The target is phage tail protein E from Pasteurellaceae, possibly a single domain of it.

Target sequence: MSDVIVALYFPIQDGEGKTITELKIRRPKAKDIRKMKGSTDIEQSISLLSIVTGLVPEDLDELDIADFKRAAEVVEKMQKGKLN

Starting minibinder sequence: SEERRRAAREILRLLIEAGRLLRRYREEGVGREEARRVLRRVALAMLEEFGVDFEEEAEDPDMTLEEAEELYEAMVRYFVFMVRVRRRFFGEDQ

Co-folded model of the target and the binder:
């Protein structure tokens, strides 16, 4: 339905050297949860972000902690925009 | 916040009820529609509180018992994950 854009305070580089300045996050579904990997909440958070942004985990590992927390907050708070 | 804690407690209550109903359905062959109704309630509550869309699967009229159990397990997994995320990154206890 609606993707949420998170503009990064600290842009990152992908594996091809291109700059990523924002994350485009879609709402997770049941199938995404079944694909989510990791034994810790941090590993699972990266895995889920990878799934809902389409970025590889290695690129997301480069996120500044402040930007990572903002992205996690968007996923956690998508409920507020669900009916919009 | 108290609203988020209240919502999380309600989701947990519904998940416990869904688990009981699914076990009864597996063991006794009764209560299919009751289990599905509670799963739809969980799906709505989790979409509202956590933004995850379980409704597509929960609304499937042809959902088998195995599929319902798999959906339930995904719901539990995500609930636990979100409780941990809230505690670690947002300072909330459940």
């Amino acid at each position: 339905m609606s993707d949420v854009i998170v503009a990064l305070y600290f842009p990152i580089q992908d594996g091809e050297g291109k700059t990523i300045t924002e994350l485009k996050i879609r709402r997770p579904k049941a199938k995404d949860i079944r694909k989510m990997k990791g034994s810790t909440d941090i590993e699972q958070s990266i895995s889920l972000l990878s799934i809902v942004t389409g970025l590889v985990p290695e690129d997301l590992d480069e996120l500044d902690i402040a930007d990572f927390k903002r992205a996690a907050e968007v996923v956690e708070k998508m409920q507020k925009g669900k009916l919009n | 916040s108290e609203e988020r804690r209240r919502a999380a407690r309600e989701i947990l209550r519904l998940l416990i009820e869904a688990g009981r109903l699914l076990r009864r359905y597996r063991e006794e062959g009764v209560g299919r529609e009751e289990a599905r109704r509670v799963l739809r309630r969980v799906a709505l509550a989790m979409l509202e509180e956590f933004g995850v869309d379980f409704e597509e699967e929960a609304e499937d009229p042809d959902m088998t018992l195995e599929e319902a159990e798999e959906l339930y397990e995904a719901m539990v997994r995500y609930f636990v994950f979100m409780v941990r995320v809230r505690r670690r990154f947002f300072g909330e206890d459940q």

Every structure and binding outcome here is computed, and none comes from a measurement.

Problem: With the starting minibinder as the template, what is the verdict on E49R+R84Y: tighter, looser or the same binding?

Solution: Much looser, by prediction. In the template, binder E49 makes a backbone hydrogen bond to target Q79, while R84 in helix 4 only grazes target S39 and D41. The new design has no reliable pose, so neither the charge reversal nor the added ring can be singled out.

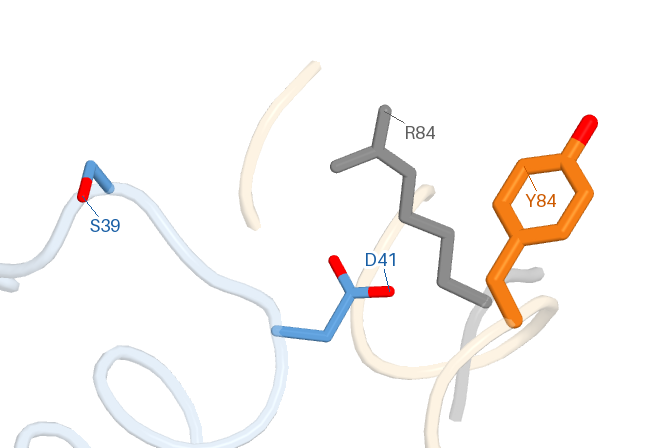
R84Y beside target S39 and D41, with the old side chain gray, the new one orange and target residues blue. The close-ups each come from a single predicted structure, whose polar contacts are dashed; the description keeps to bonds found in a majority of the models.

Problem: Should you expect E56Y+A74I to leave binding intact, or change it?

Solution: Expect a large change for the worse. Binder E56 in helix 3 forms a salt bridge with target K29, and A74 in helix 4 rests against target I33. Tyrosine removes the charge and isoleucine may crowd a snug site, but the new contacts are uncertain.

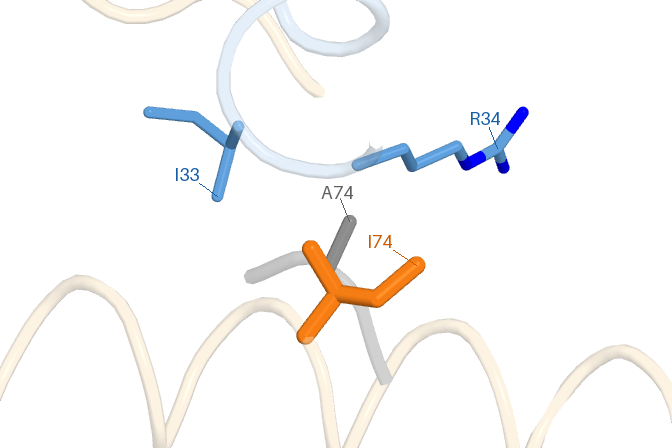
A74I with target I33 and R34.

Problem: How does G51Q+D53L compare with the template?

Solution: It is predicted to underperform badly. These binder loop residues form backbone hydrogen bonds, G51 with target R27 and D53 with target P28 and A30. No dependable complex emerges, perhaps because the substitutions disturb the loop shape that aligns those bonds.

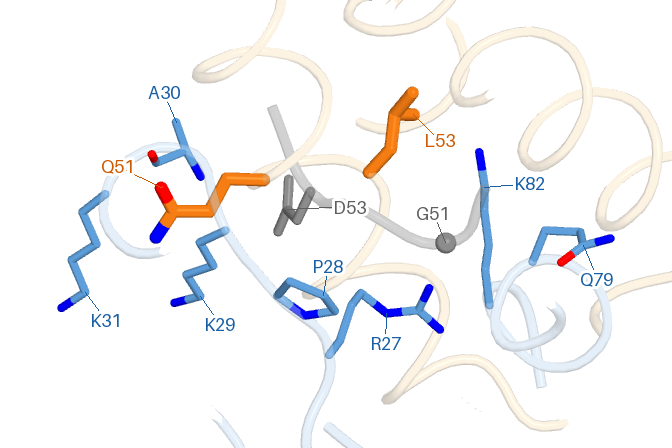
G51Q+D53L laid onto the template's pose, near target R27, P28, K29 and A30.

Problem: Which binds more strongly, G51H or the template?

Solution: The template is predicted to be stronger. The design cannot be placed with confidence, leaving the bond to target R27 in doubt. Glycine adopts backbone angles that other residues resist, and this loop may need that freedom.

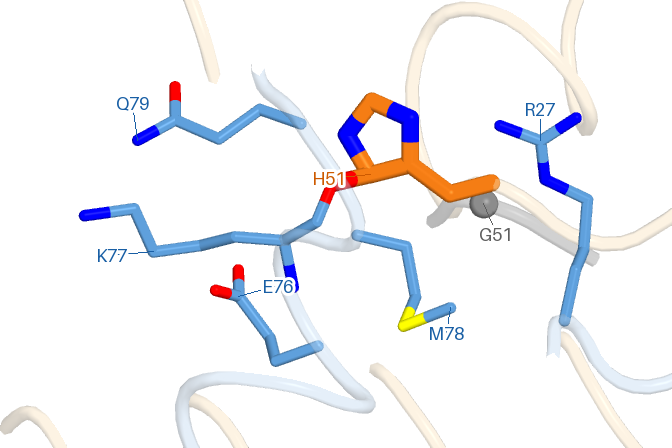
G51H with target R27, K77 and Q79.

Problem: Does R77K+F81L retain less affinity than the template?

Solution: No, its predicted affinity is higher, and it becomes the template. In binder helix 4, K77 preserves arginine's packing and its hydrogen bonds to the backbone of target I33 and M36. Binder L81 keeps target M36 and Q44 but trades S45 and L48 for D41, while binder V52 loses touch with target K29. Smaller side chains may fit this surface more comfortably, though neither substitution can take the credit alone.

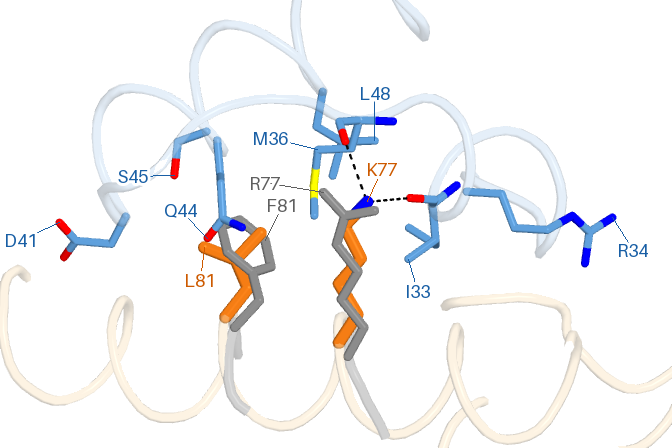
R77K+F81L with target I33, M36, D41 and Q44.

Problem: Is K77I an upgrade?

Solution: No, a steep predicted downgrade, with no trustworthy pose. Lysine and arginine at binder position 77 both reach the backbone of target I33 and M36. Isoleucine's short, branched side chain cannot donate hydrogen bonds, which probably explains the loss.

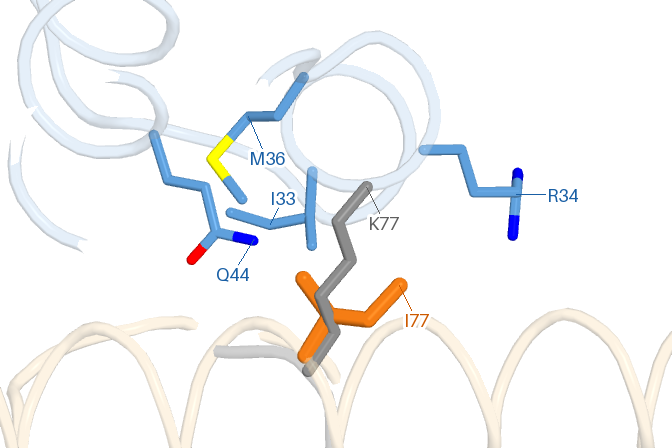
K77I with target I33, R34 and M36.

Problem: Does L47M give tighter, looser or the same binding?

Solution: Much tighter in the prediction, so M47 joins the template. This helix 2 position lies against target R27 and K80 both before and after, and binder D53 gains contact with target K29. Flexible methionine may settle better along those long side chains, but the contacts hardly explain so large a gain.

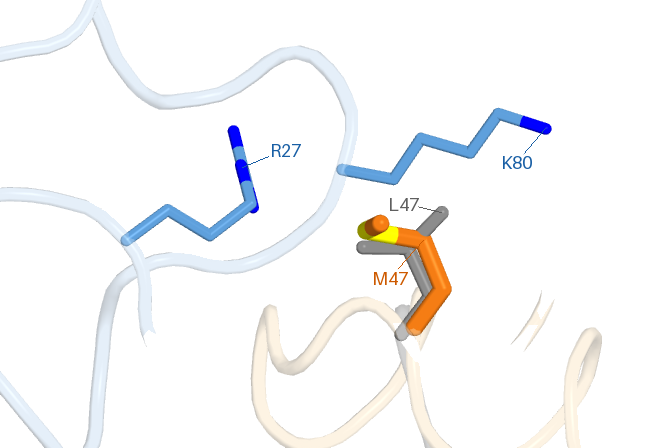
L47M with target R27 and K80.

Problem: Would you expect K77H+Y78F to preserve binding or alter it?

Solution: Computed binding changes sharply for the worse, and the pose is unresolved. Histidine may fall short of the target backbone that binder K77 reaches. Its helix 4 neighbor Y78 sits against target I33 and L48, and phenylalanine keeps the ring but drops the hydroxyl. Either substitution could be responsible.

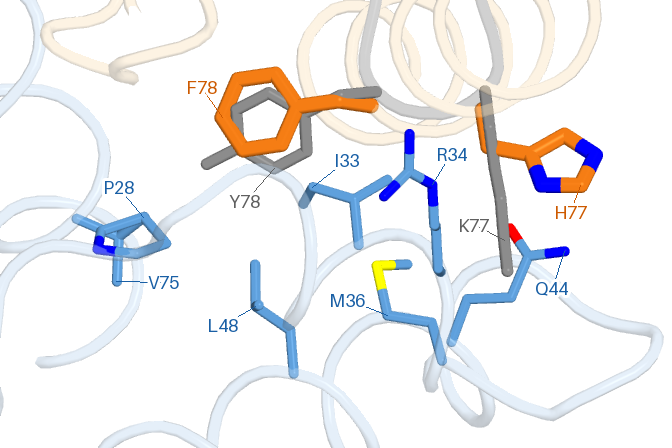
K77H+Y78F with target I33, M36 and L48.

Problem: How does D53Y fare against the template?

Solution: It is predicted to fall far behind, without a credible pose. Binder D53 touches target K29 and pairs backbone to backbone with target P28 and A30. Tyrosine has the same backbone atoms, so the loss suggests that the side chain matters too, perhaps by shaping the loop or complementing the nearby positive charge.

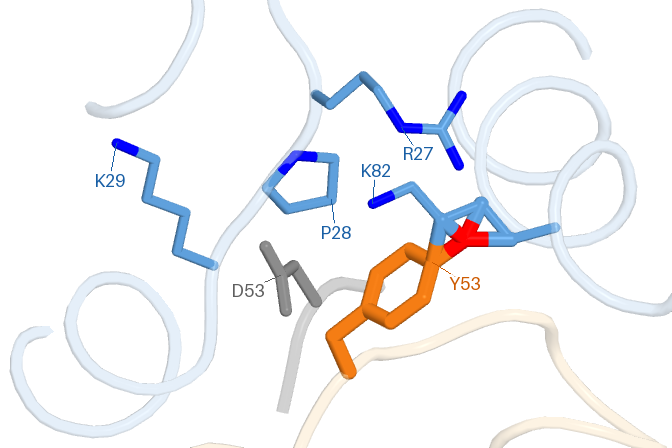
D53Y with target R27, P28 and K29.

Problem: With K77, L81 and M47 now in the binder, which ranks higher, G51H or the template?

Solution: The template, by a wide predicted margin. Binder H51 meets target K77 in place of glycine's backbone bond to target R27. Binder R4, R86 and F90 pick up target M78, but R4 loses its salt bridge with target E76, and binder F89 leaves target A72. Although R4 also escapes the like charge of target K77, the rearrangement apparently cannot replace what glycine provides.

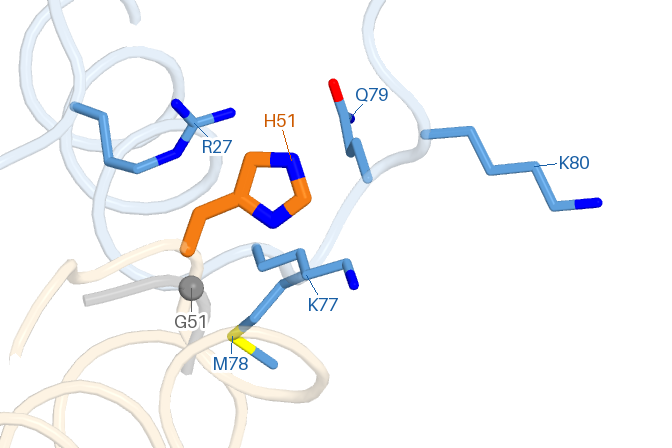
G51H with target R27, K77 and M78.

Problem: Does Y78D+R86L hold less affinity than the template?

Solution: Yes, far less is predicted, and no bound arrangement is convincing. Aspartate puts a charge where binder Y78 covers the hydrophobic target residues I33 and L48. Farther along helix 4, leucine cannot reproduce the salt bridge from binder R86 to target E76. Both are plausible costs.

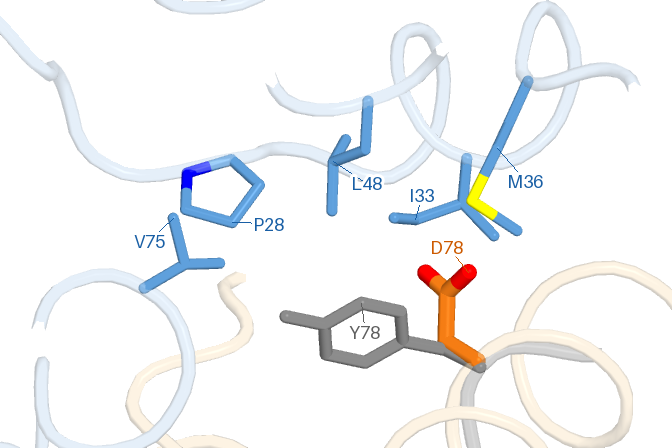
Y78D laid onto the template's pose, near target I33, M36 and L48.

Problem: Is E48H an upgrade?

Solution: No, more of a predicted sidegrade, so the template stays. Binder E48 in helix 2 only brushes target Q79 and K80, whereas H48 makes a backbone hydrogen bond to Q79. A new bond at such a lightly engaged position seems to add little.

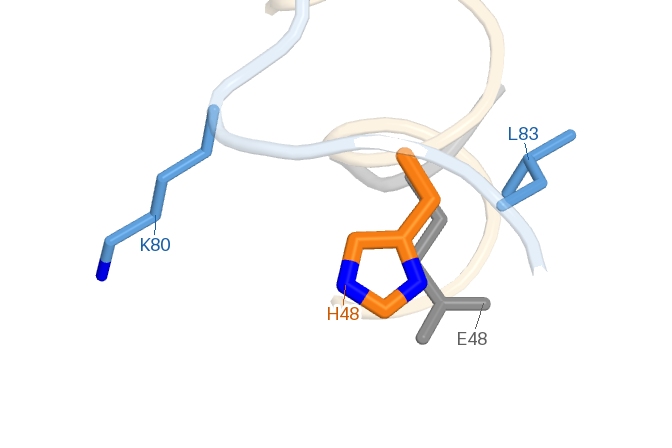
E48H with target K80 and L83.

Problem: What is your verdict on F89W: tighter, looser or unchanged?

Solution: Tighter as modelled, and W89 enters the template. Near the end of binder helix 4, phenylalanine contacts target F68, K69 and A72. Tryptophan keeps F68 and K69 and exchanges A72 for I65, so its broader ring probably covers this largely hydrophobic patch better.

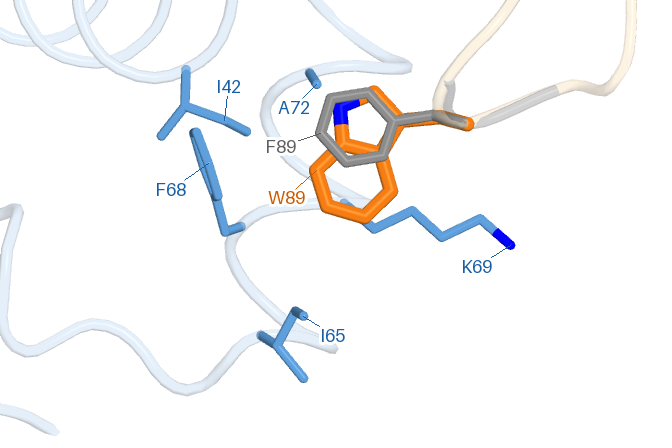
F89W with target I65, F68, K69 and A72.

Problem: Should F90I leave binding intact, or change it?

Solution: Expect a change for the worse. Binder F90, also in helix 4, lies across target K69 and E73. Isoleucine keeps E73 but swaps K69 for target E76, which binder F50 now touches too. A flat ring may suit the carbon stems of K69 and E73 better than a branched side chain does.

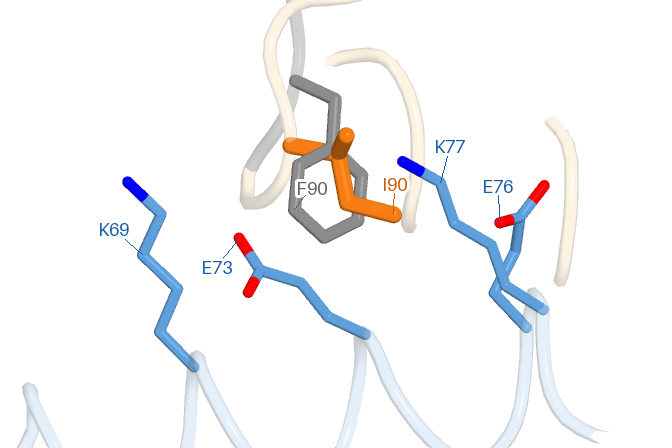
F90I with target K69, E73 and E76.

Problem: How does F90R measure up to the template?

Solution: It is predicted to underperform severely. Binder R90 leaves target K69 and E73 for a salt bridge with target E76, but also lies against the positively charged target K77. Binder R86 meanwhile loses its packing on E76. Repulsion and lost packing likely outweigh the new charge pair.

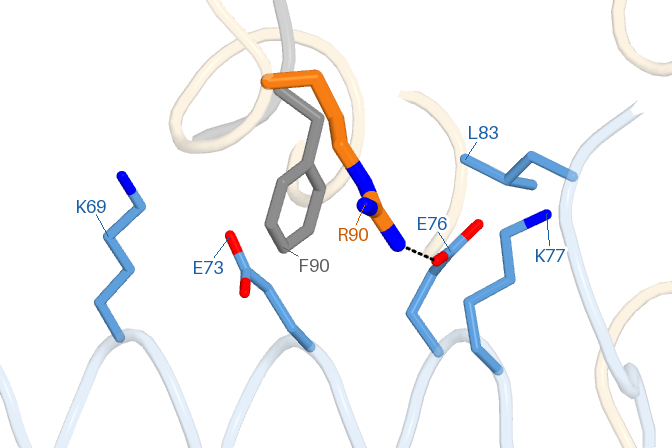
F90R with target K69, E73, E76 and K77.

Problem: Which holds the target more strongly, V52M+Y78F or the template?

Solution: The template is predicted to be far stronger, and the design's placement is uncertain. Methionine may crowd the loop where binder V52 meets target P28, while binder position 78 loses its hydroxyl beside target I33 and L48. Both designs containing Y78F fare poorly, but neither isolates it.

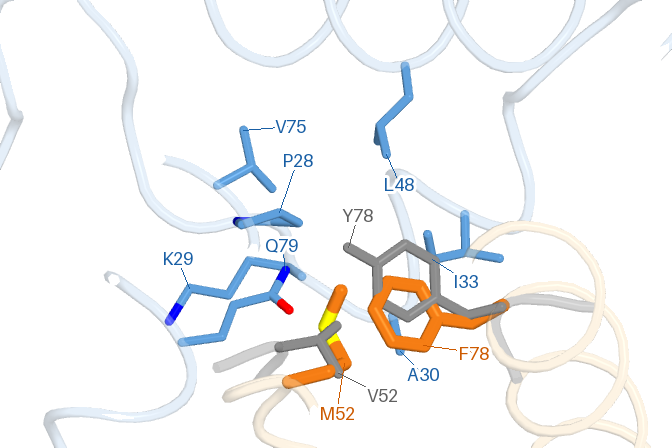
V52M+Y78F with target P28, I33 and L48.

The best design overall carries L47M+R77K+F81L+F89W. It has a confidently modelled interface and is predicted to bind far better than the start.

Final sequence: SEERRRAAREILRLLIEAGRLLRRYREEGVGREEARRVLRRVALAMMEEFGVDFEEEAEDPDMTLEEAEELYEAMVKYFVLMVRVRRRWFGEDQ

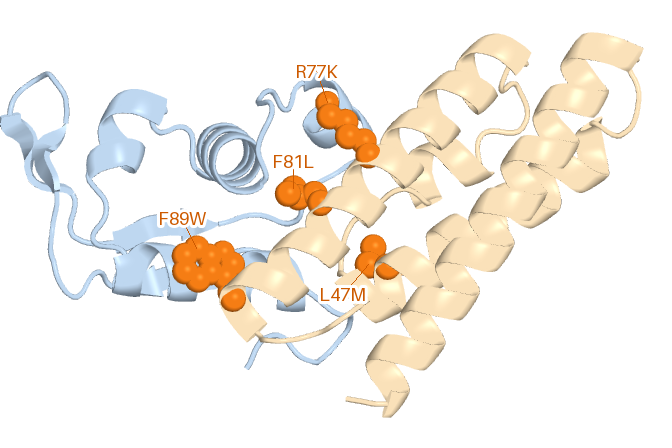
The whole final complex, with the target pale blue, the binder pale orange and the side chains that differ from the start as orange spheres.

Against this target, the predictions favor a binder that pairs a loop with the target's R27 to A30 stretch and lays helix 4 across the neighboring helices. In the binder loop, they favor keeping G51 and D53, and more tentatively V52, with flexible M47 nearby against target R27.

Along binder helix 4, they favor a long hydrogen-bond donor at 77 for the backbone of target I33 and M36, best seen as lysine together with L81. Aromatic rings suit the other packing sites: binder W89 on target I65 and F68, binder F90 on target K69 and E73, and binder Y78 on target I33 and L48, although Y78 is never varied alone. The best design also retains salt bridges from binder E56 and E57 to target K29 and R34, from binder R4 and R86 to target E76, and from binder R88 to target D41, whose separate contributions are untested.

The predictions argue against bulky replacements in the loop, a short nonpolar side chain at 77, and giving up the ring at 90, especially for a positive charge beside target K77.